A minibinder against a Cytophagales lipocalin-domain protein

The surface covered by the binder is rich in phenylalanine: exposed aromatic loops adjoin a short helical stretch and strands bearing polar and basic side chains. The target is a lipocalin/cytosolic fatty-acid binding domain-containing protein from Cytophagales, and the binder is a helical protein of 70 residues. All structures and binding outcomes here are predictions, with no affinity measurements behind them.

Target sequence: MIYLTKEEKAKFEVVSHVDLNKYLGKWYEIAHLPFKFEDGCSNITATYTLNNNGSISVLNERMKDGKTKQATGKAKVVDKNSGAKLKVTFFWPFYGDYWIIKLDENYSYSVVGTPNRKFLWILSRTKQIDSELNSELIEFAKSKGFNVDNLIKTSHN

Starting binder sequence: MSELAKKLIAQLEKFVKDPEKLEKLKEKVKEAAKAMDDDDFGYKVLPQFKEYLKSMANEEVADKVLKNIQ

Modelled complex:
């Protein structure tokens, strides 16, 4: 899907409220949509920390070819009402969308996507989630227009 | 210069017609490629660069430039 209509973008609703302090910390990536540069990666994590100046630091880690690799970035909340729309950069001035579209009431899992539906991440505080929850989150993403047939499960050891 | 940056610059030269925008885009790609290896550049920066290219040019150009990269 290269382009989305205004109506398709409007259907892409985020969660109504995110408490950033509860969202901070480490997230394990459970699954993602195919992306060439994630091929052969395992142990993918994203860690968010709040800096003294109010900015959010992003640390993405992964294992590839037996080596731990890191990418560091910054995030900012761009929607004051919900706190669920962020922009993330790993090299200024290039930004990508980070929209939280489903979030556990206890902040144990999160579904994040881009409005063009090209990227999707299922995140968890644990390295694995049970199969019932996994199926629920996949069906949710499918209901929002993501092509989940190609979803790739991320390995953690 | 990295292989990913070389390919990206070649595509920019092919599709970005405004010389000032082209040089600015090439400079930013070179800066990013100097700061990280191709795995990291492709992993997190390339999708975000596509959005930047859309704002500097347009969506059609961004799609064409990235079509042969990804």
């Amino acid at each position: 899907m290269i382009y989305l209509t205004k109506e398709e973008k409007a259907k892409f609703e985020v969660v109504s409220h995110v408490d950033l302090n509860k969202y901070l910390g480490k997230w394990y990536e459970i699954a993602h949509l195919p992306f060439k540069f994630e091929d052969g990666c395992s142990n993918i994590t994203a860690t968010y920390t709040l800096n003294n100046n109010g900015s959010i630091s992003v640390l993405n880690e992964r294992m590839k070819d037996g080596k731990t690799k890191q990418a560091t970035g910054k995030a900012k909340v761009v929607d004051k009402n919900s706190g669920a729309k962020l922009k993330v950069t790993f090299f200024w001035p290039f930004y990508g969308d980070y929209w939280i579209i489903k979030l556990d009431e206890n902040y144990s899992y999160s579904v994040v996507g881009t409005p063009n539906r090209k990227f999707l991440w299922i995140l968890s505080r644990t390295k694995q989630i049970d199969s019932e929850l996994n199926s629920e989150l996949i069906e949710f993403a499918k209901s929002k227009g993501f092509n989940v047939d190609n979803l790739i499960k991320t390995s953690h050891n | 210069m990295s292989e990913l940056a070389k390919k990206l610059i070649a595509q920019l030269e092919k599709f970005v017609k405004d010389p000032e925008k082209l040089e600015k885009l090439k400079e930013k790609v070179k800066e990013a490629a100097k700061a990280m290896d191709d795995d990291d550049f492709g992993y997190k920066v390339l999708p975000q660069f596509k959005e930047y290219l859309k704002s500097m040019a347009n969506e059609e150009v961004a799609d064409k430039v990235l079509k042969n990269i990804q």

Initially, the binder's second helix lies against target F91, P93 and F94. Its third helix runs from target K64, K69 and R62 across F90 and F94, also reaching F35 and F37. Each candidate carries mutations in the binder and is compared with the template, the best design up to that point.

The first candidate changes K to W at position 28, K to L at position 44 and Q to F at position 48. Predicted binding is reduced. W28 adds target W92 to its contacts and L44 adds target A71, but F48 cannot make the glutamine's hydrogen bonds to the backbone of target V88 and F90. Binder D39 also comes near the like-charged target D65. No single mutation can be blamed.

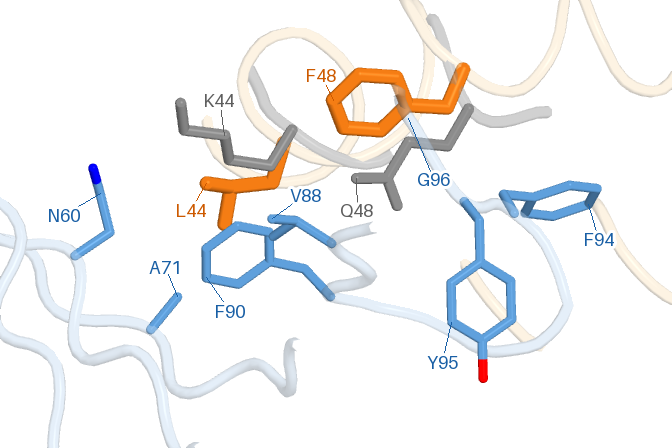
Q to F at position 48 and K to L at position 44 near target N60, A71, F90 and F94, with old side chains gray, new ones orange and target residues blue. Throughout, dashed lines are the polar contacts of just the one model drawn; the text counts only contacts that most of the models share.

Changing Y to I at position 52, in the third helix, greatly reduces predicted binding. The tyrosine rests against target P93 and F94, whereas the isoleucine variant cannot be placed reliably on the target. A flat ring probably suits this proline and phenylalanine pair better than a short, branched side chain.

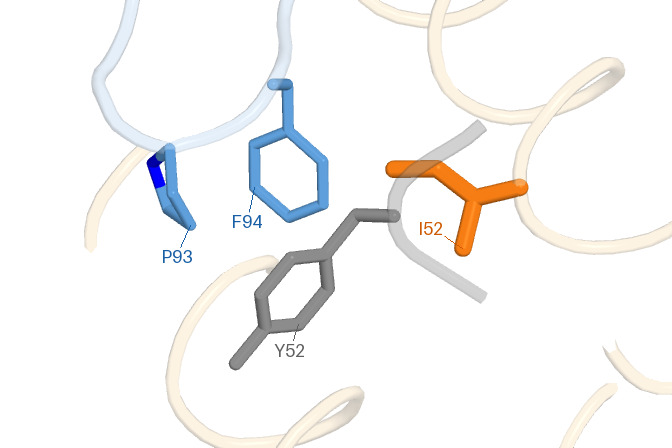
Y to I at position 52, with target P93 and F94.

With D to V at position 63, in the fourth helix, predicted binding falls sharply. The aspartate only grazes target I2, and the valine has no consistent partner. These marginal contacts do not explain so large an effect.

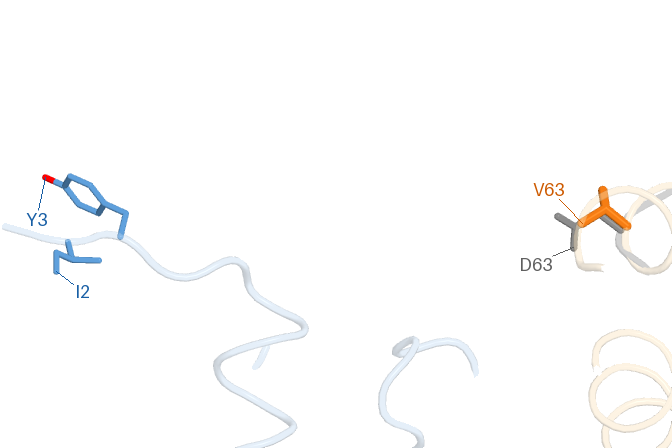
D to V at position 63, with target I2 and Y3.

The next candidate has D to N at position 40, in the third helix, and predicted binding is improved. A salt bridge to target R62 becomes a hydrogen bond, and the asparagine also bonds to the backbone of target Q70 and touches A71. Neighboring binder D39 gains a salt bridge with target K69. The amide may fit better because it can donate as well as accept hydrogen bonds. This candidate becomes the template.

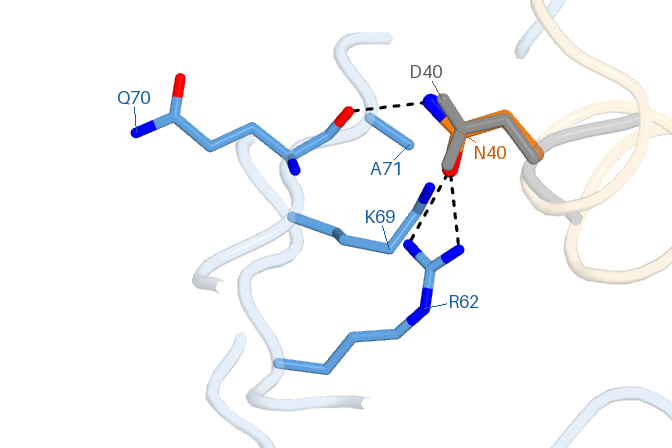
D to N at position 40, with target R62, K69, Q70 and A71.

Predicted binding is also improved by Q to G at position 48. The glutamine's hydrogen bonds to the backbone of target V88 and F90 disappear, and glycine makes only faint contact with target F94, Y95 and G96. Binder K44, however, now reaches target A71. Removing the side chain may let the third helix settle more comfortably against the loop. The glycine is carried forward alongside N40.

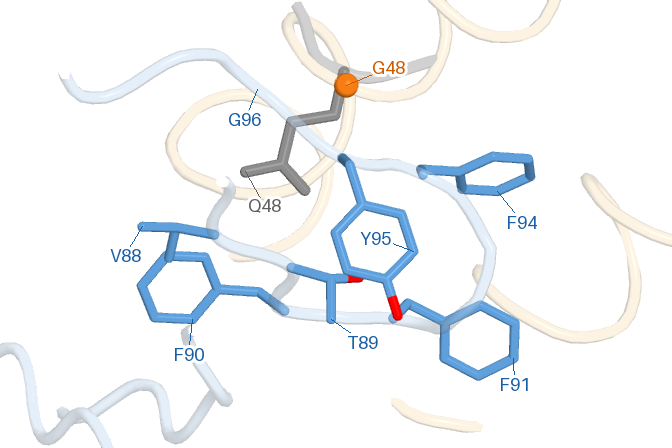
Q to G at position 48, with target V88, F90, F94, Y95 and G96.

Combining M to A at position 36, D to Y at position 37 and F to L at position 49 causes a large reduction in predicted binding. No dependable complex emerges. In the template, M36 contacts target F91, D37 pairs with target K69 and F49 contacts target F94. Shrinking the hydrophobic side chains and removing the charge could each contribute.

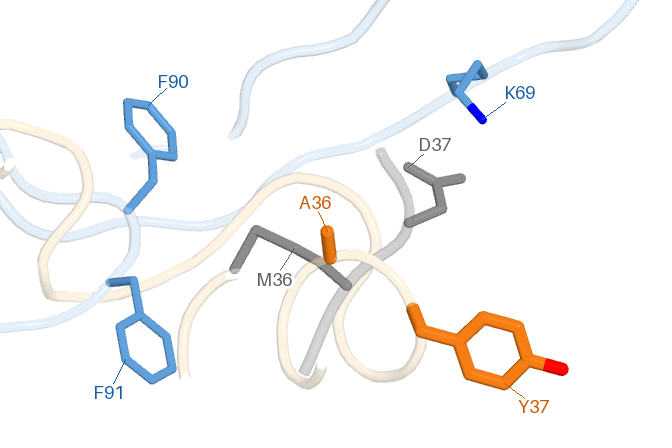
M to A at position 36 and D to Y at position 37, laid onto the earlier design's pose, with target K69, F90 and F91.

M to F at position 36, in the loop before the third helix, strongly reduces predicted binding. The ring keeps the contact with target F91 and adds F90, but binder V45 loses F90 and binder Y43 loses a hydrogen bond to target E38. In this template, the rigid ring may disturb the seating of the adjacent helix.

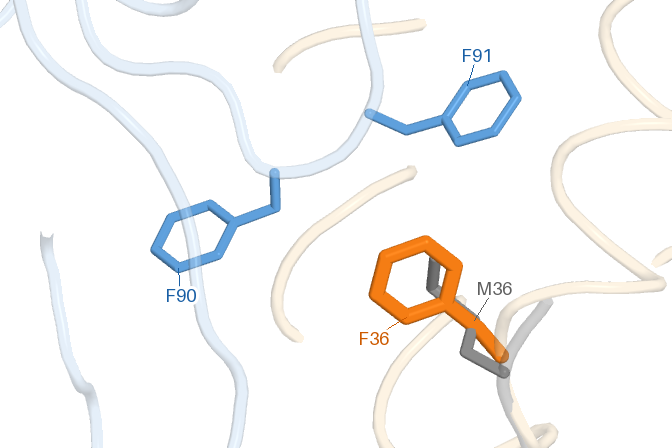
M to F at position 36, with target F90 and F91.

Another candidate joins K to F at position 28, G to L at position 48 and Q to E at position 70. Predicted binding is much reduced, and the binder's placement is uncertain. Leucine restores bulk where glycine is favored, which could crowd target F94, Y95 and G96. The new ring at position 28 and the charge on the binder's last residue may also matter.

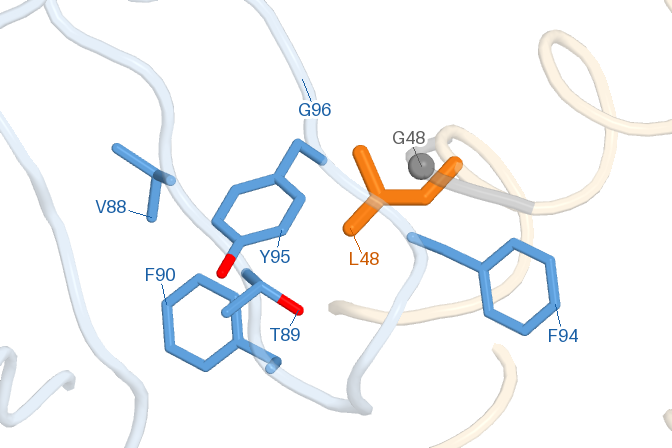
G to L at position 48, with target F90, F94, Y95 and G96.

For K to I at position 44, predicted binding drops steeply. Isoleucine retains target A71 and F90 but no longer reaches N60, and binder V45 loses target F90 and F91. The long, flexible lysine seems better able to span this partly polar site than a branched hydrophobic residue.

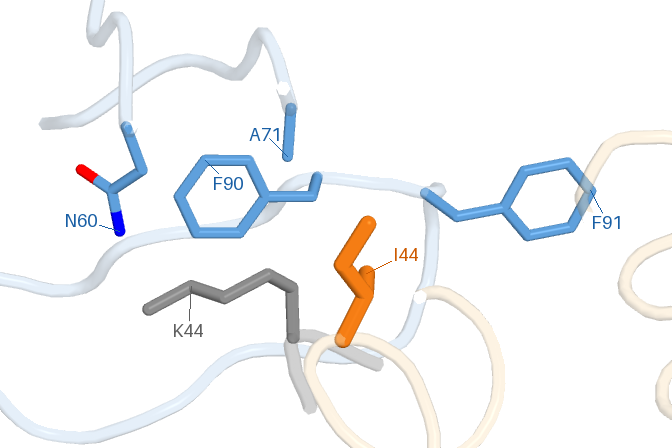
K to I at position 44, with target N60, A71, F90 and F91.

Replacing I with A at position 69, at the end of the fourth helix, markedly reduces predicted binding. A backbone hydrogen bond to target K36 is lost, as are the contacts of binder V45 with target F90 and F91. Since alanine has the same backbone groups, the effect is probably indirect, with isoleucine helping to position the binder's tail.

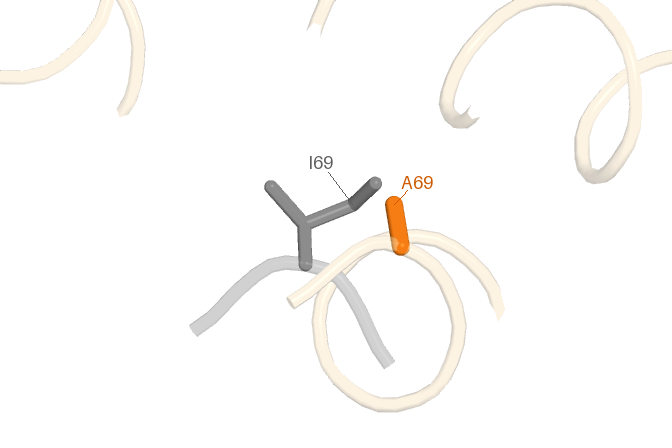
I to A at position 69, with no target residue near enough to be drawn.

The following candidate carries K to L at position 28, A to K at position 35 and K to Y at position 50. Predicted binding is improved. L28 keeps the contacts with target P93 and F94, and binder K35 keeps target F91. Y50 lies against target K118, replacing a close approach of like charges. Binder Q70 takes over from I69 in hydrogen bonding to target K36 and also rests on F37. Relieved repulsion and a more hydrophobic contact are plausible causes, though neither is tested alone. All three mutations enter the template.

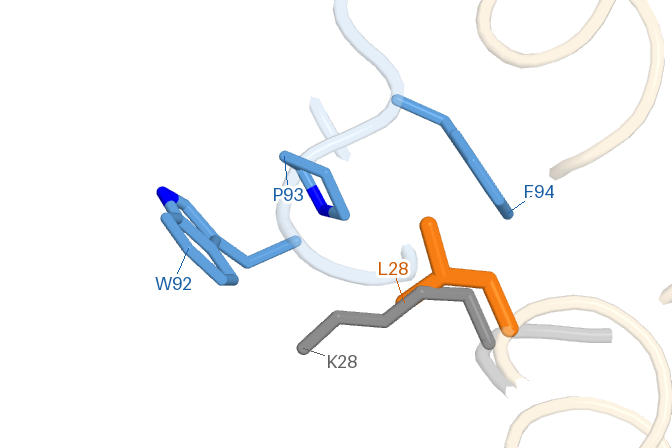
K to L at position 28, with target W92, P93 and F94.

On this template, M to F at position 36 leaves predicted binding essentially unchanged. The ring touches target F91, as methionine does, while binder N40 loses target A71 and binder V45 loses F90. This time no loss of the Y43 hydrogen bond appears. The cost of phenylalanine evidently depends on the surrounding sequence, and methionine stays.

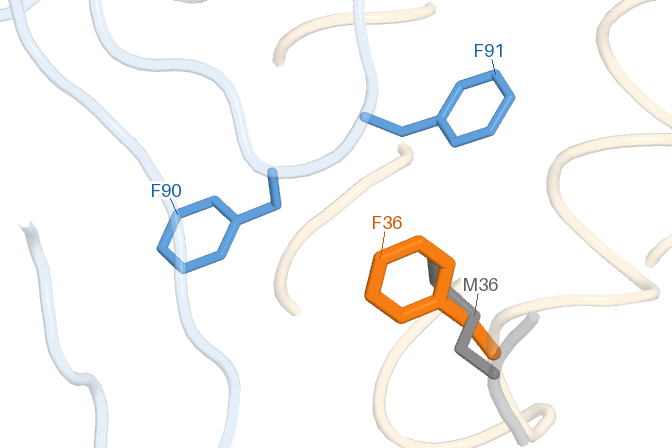
M to F at position 36 in the updated template, with target F90 and F91.

E to A at position 51, in the third helix, makes no appreciable difference to predicted binding. It removes a negative charge near target D97, leaving light contact with Y95 and G96. Binder Y50 gains a hydrogen bond to target N116, while binder N40 loses A71. These changes may offset one another, and the mutation is not kept.

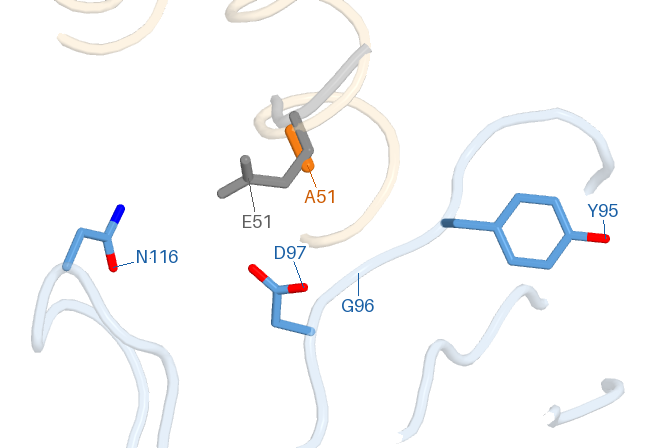
E to A at position 51, with target Y95, G96, D97 and N116.

Predicted binding is heavily reduced by E to F at position 31, in the second helix. Both side chains contact target F91, but distant interactions change: binder Y43 loses target F35 and its hydrogen bond to E38, and binder Q70 loses a backbone hydrogen bond to target K36. The ring may shift the whole binder, and a new hydrogen bond from binder D63 to target Y3 does not compensate.

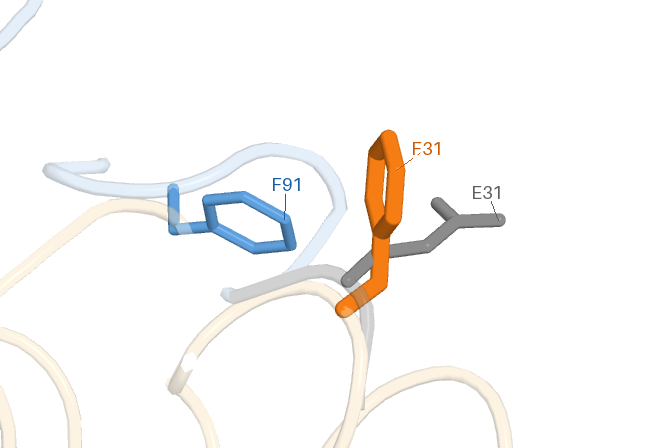
E to F at position 31, with target F91.

Together, F to V at position 49, D to Q at position 63 and Q to A at position 70 reduce predicted binding. V49 still touches target F94, but Q63 lacks the salt bridge that D63 makes to target K118 in this template. Binder A70 loses the hydrogen bonds to target K36 and only brushes F37. The lost polar interactions are plausible causes, but their shares are unresolved.

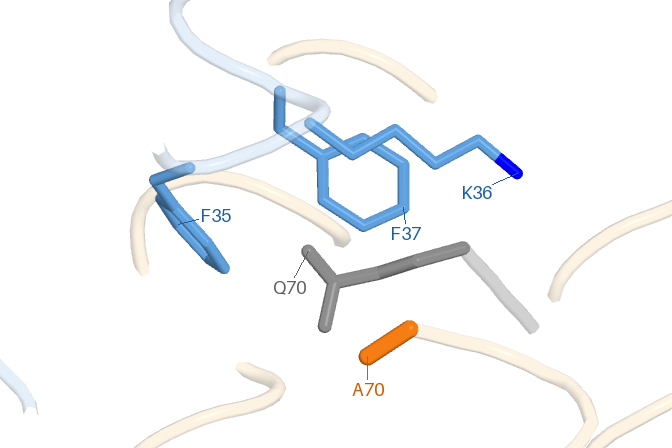
Q to A at position 70, with target F35, K36 and F37.

A candidate with Y to N at position 43, L to F at position 46 and L to I at position 66 shows greatly reduced predicted binding. Y43 spans target F35, F37, E38 and R62 and hydrogen bonds to E38, whereas asparagine merely skims R62. F46 trades target F37 for F35, I66 reaches target M1, and binder P47 and Q70 lose contacts with the same phenylalanine patch. Removing the tyrosine is a likely contributor, although it is not isolated.

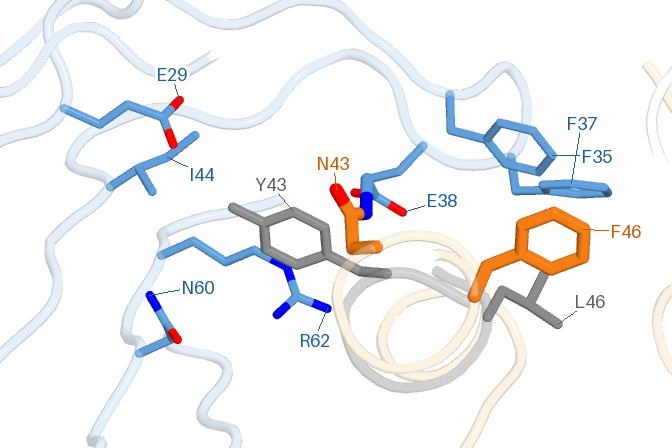
Y to N at position 43 and L to F at position 46, with target F35, F37, E38 and R62.

With L to I at position 46, predicted binding stays about level. Isoleucine keeps target F37 and adds F35, suggesting that either aliphatic side chain fills this site adequately. Leucine is retained.

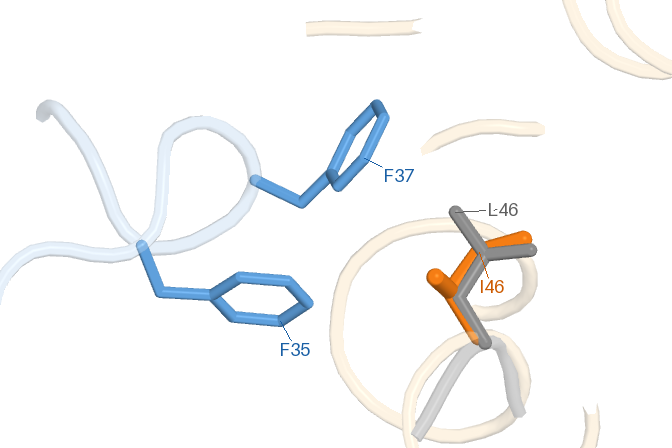
L to I at position 46, with target F35 and F37.

The best design overall therefore differs from the start by L28, K35, N40, G48 and Y50. Its predicted binding is greatly improved over the starting binder, and its interface is modelled with confidence.

Final binder sequence: MSELAKKLIAQLEKFVKDPEKLEKLKELVKEAAKKMDDDNFGYKVLPGFYEYLKSMANEEVADKVLKNIQ

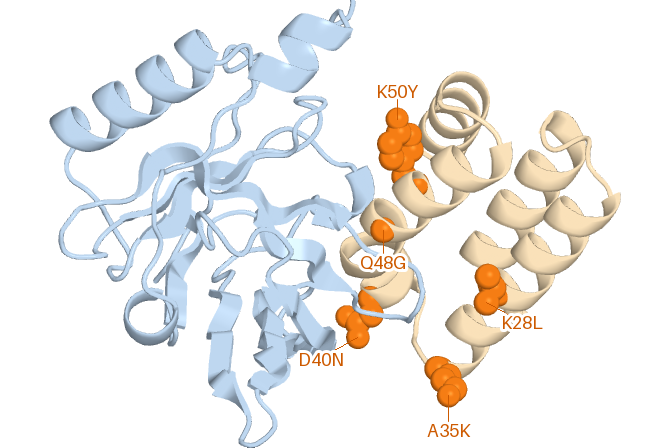
The final complex, with the target pale blue, the binder pale orange and side chains that differ from the start shown as orange spheres.

The predictions favor a binder that covers both aromatic patches of this target. Against target F90, F91, P93 and F94, they favor a ring at binder position 52 and glycine at 48, supported by hydrophobic L28, M36, V45 and F49. Against target F35 and F37, the preferred design uses tyrosine at 43, leucine or isoleucine at 46, and a tail ending in I69 and Q70. At the polar edge, it places a neutral amide at 40 beside target R62, a long lysine at 44, and aspartates at 37 and 39 facing target lysines. Near target K118, it has tyrosine at 50 and aspartate at 63.

The predictions argue against bulk at 48, short branched replacements at 44, 52 or 63, and alanine at 69. Extra rings beside target F91 also warrant caution: phenylalanine is costly at 31 and at best neutral at 36. An added local contact appears to be worth little if it unseats the rest of the interface.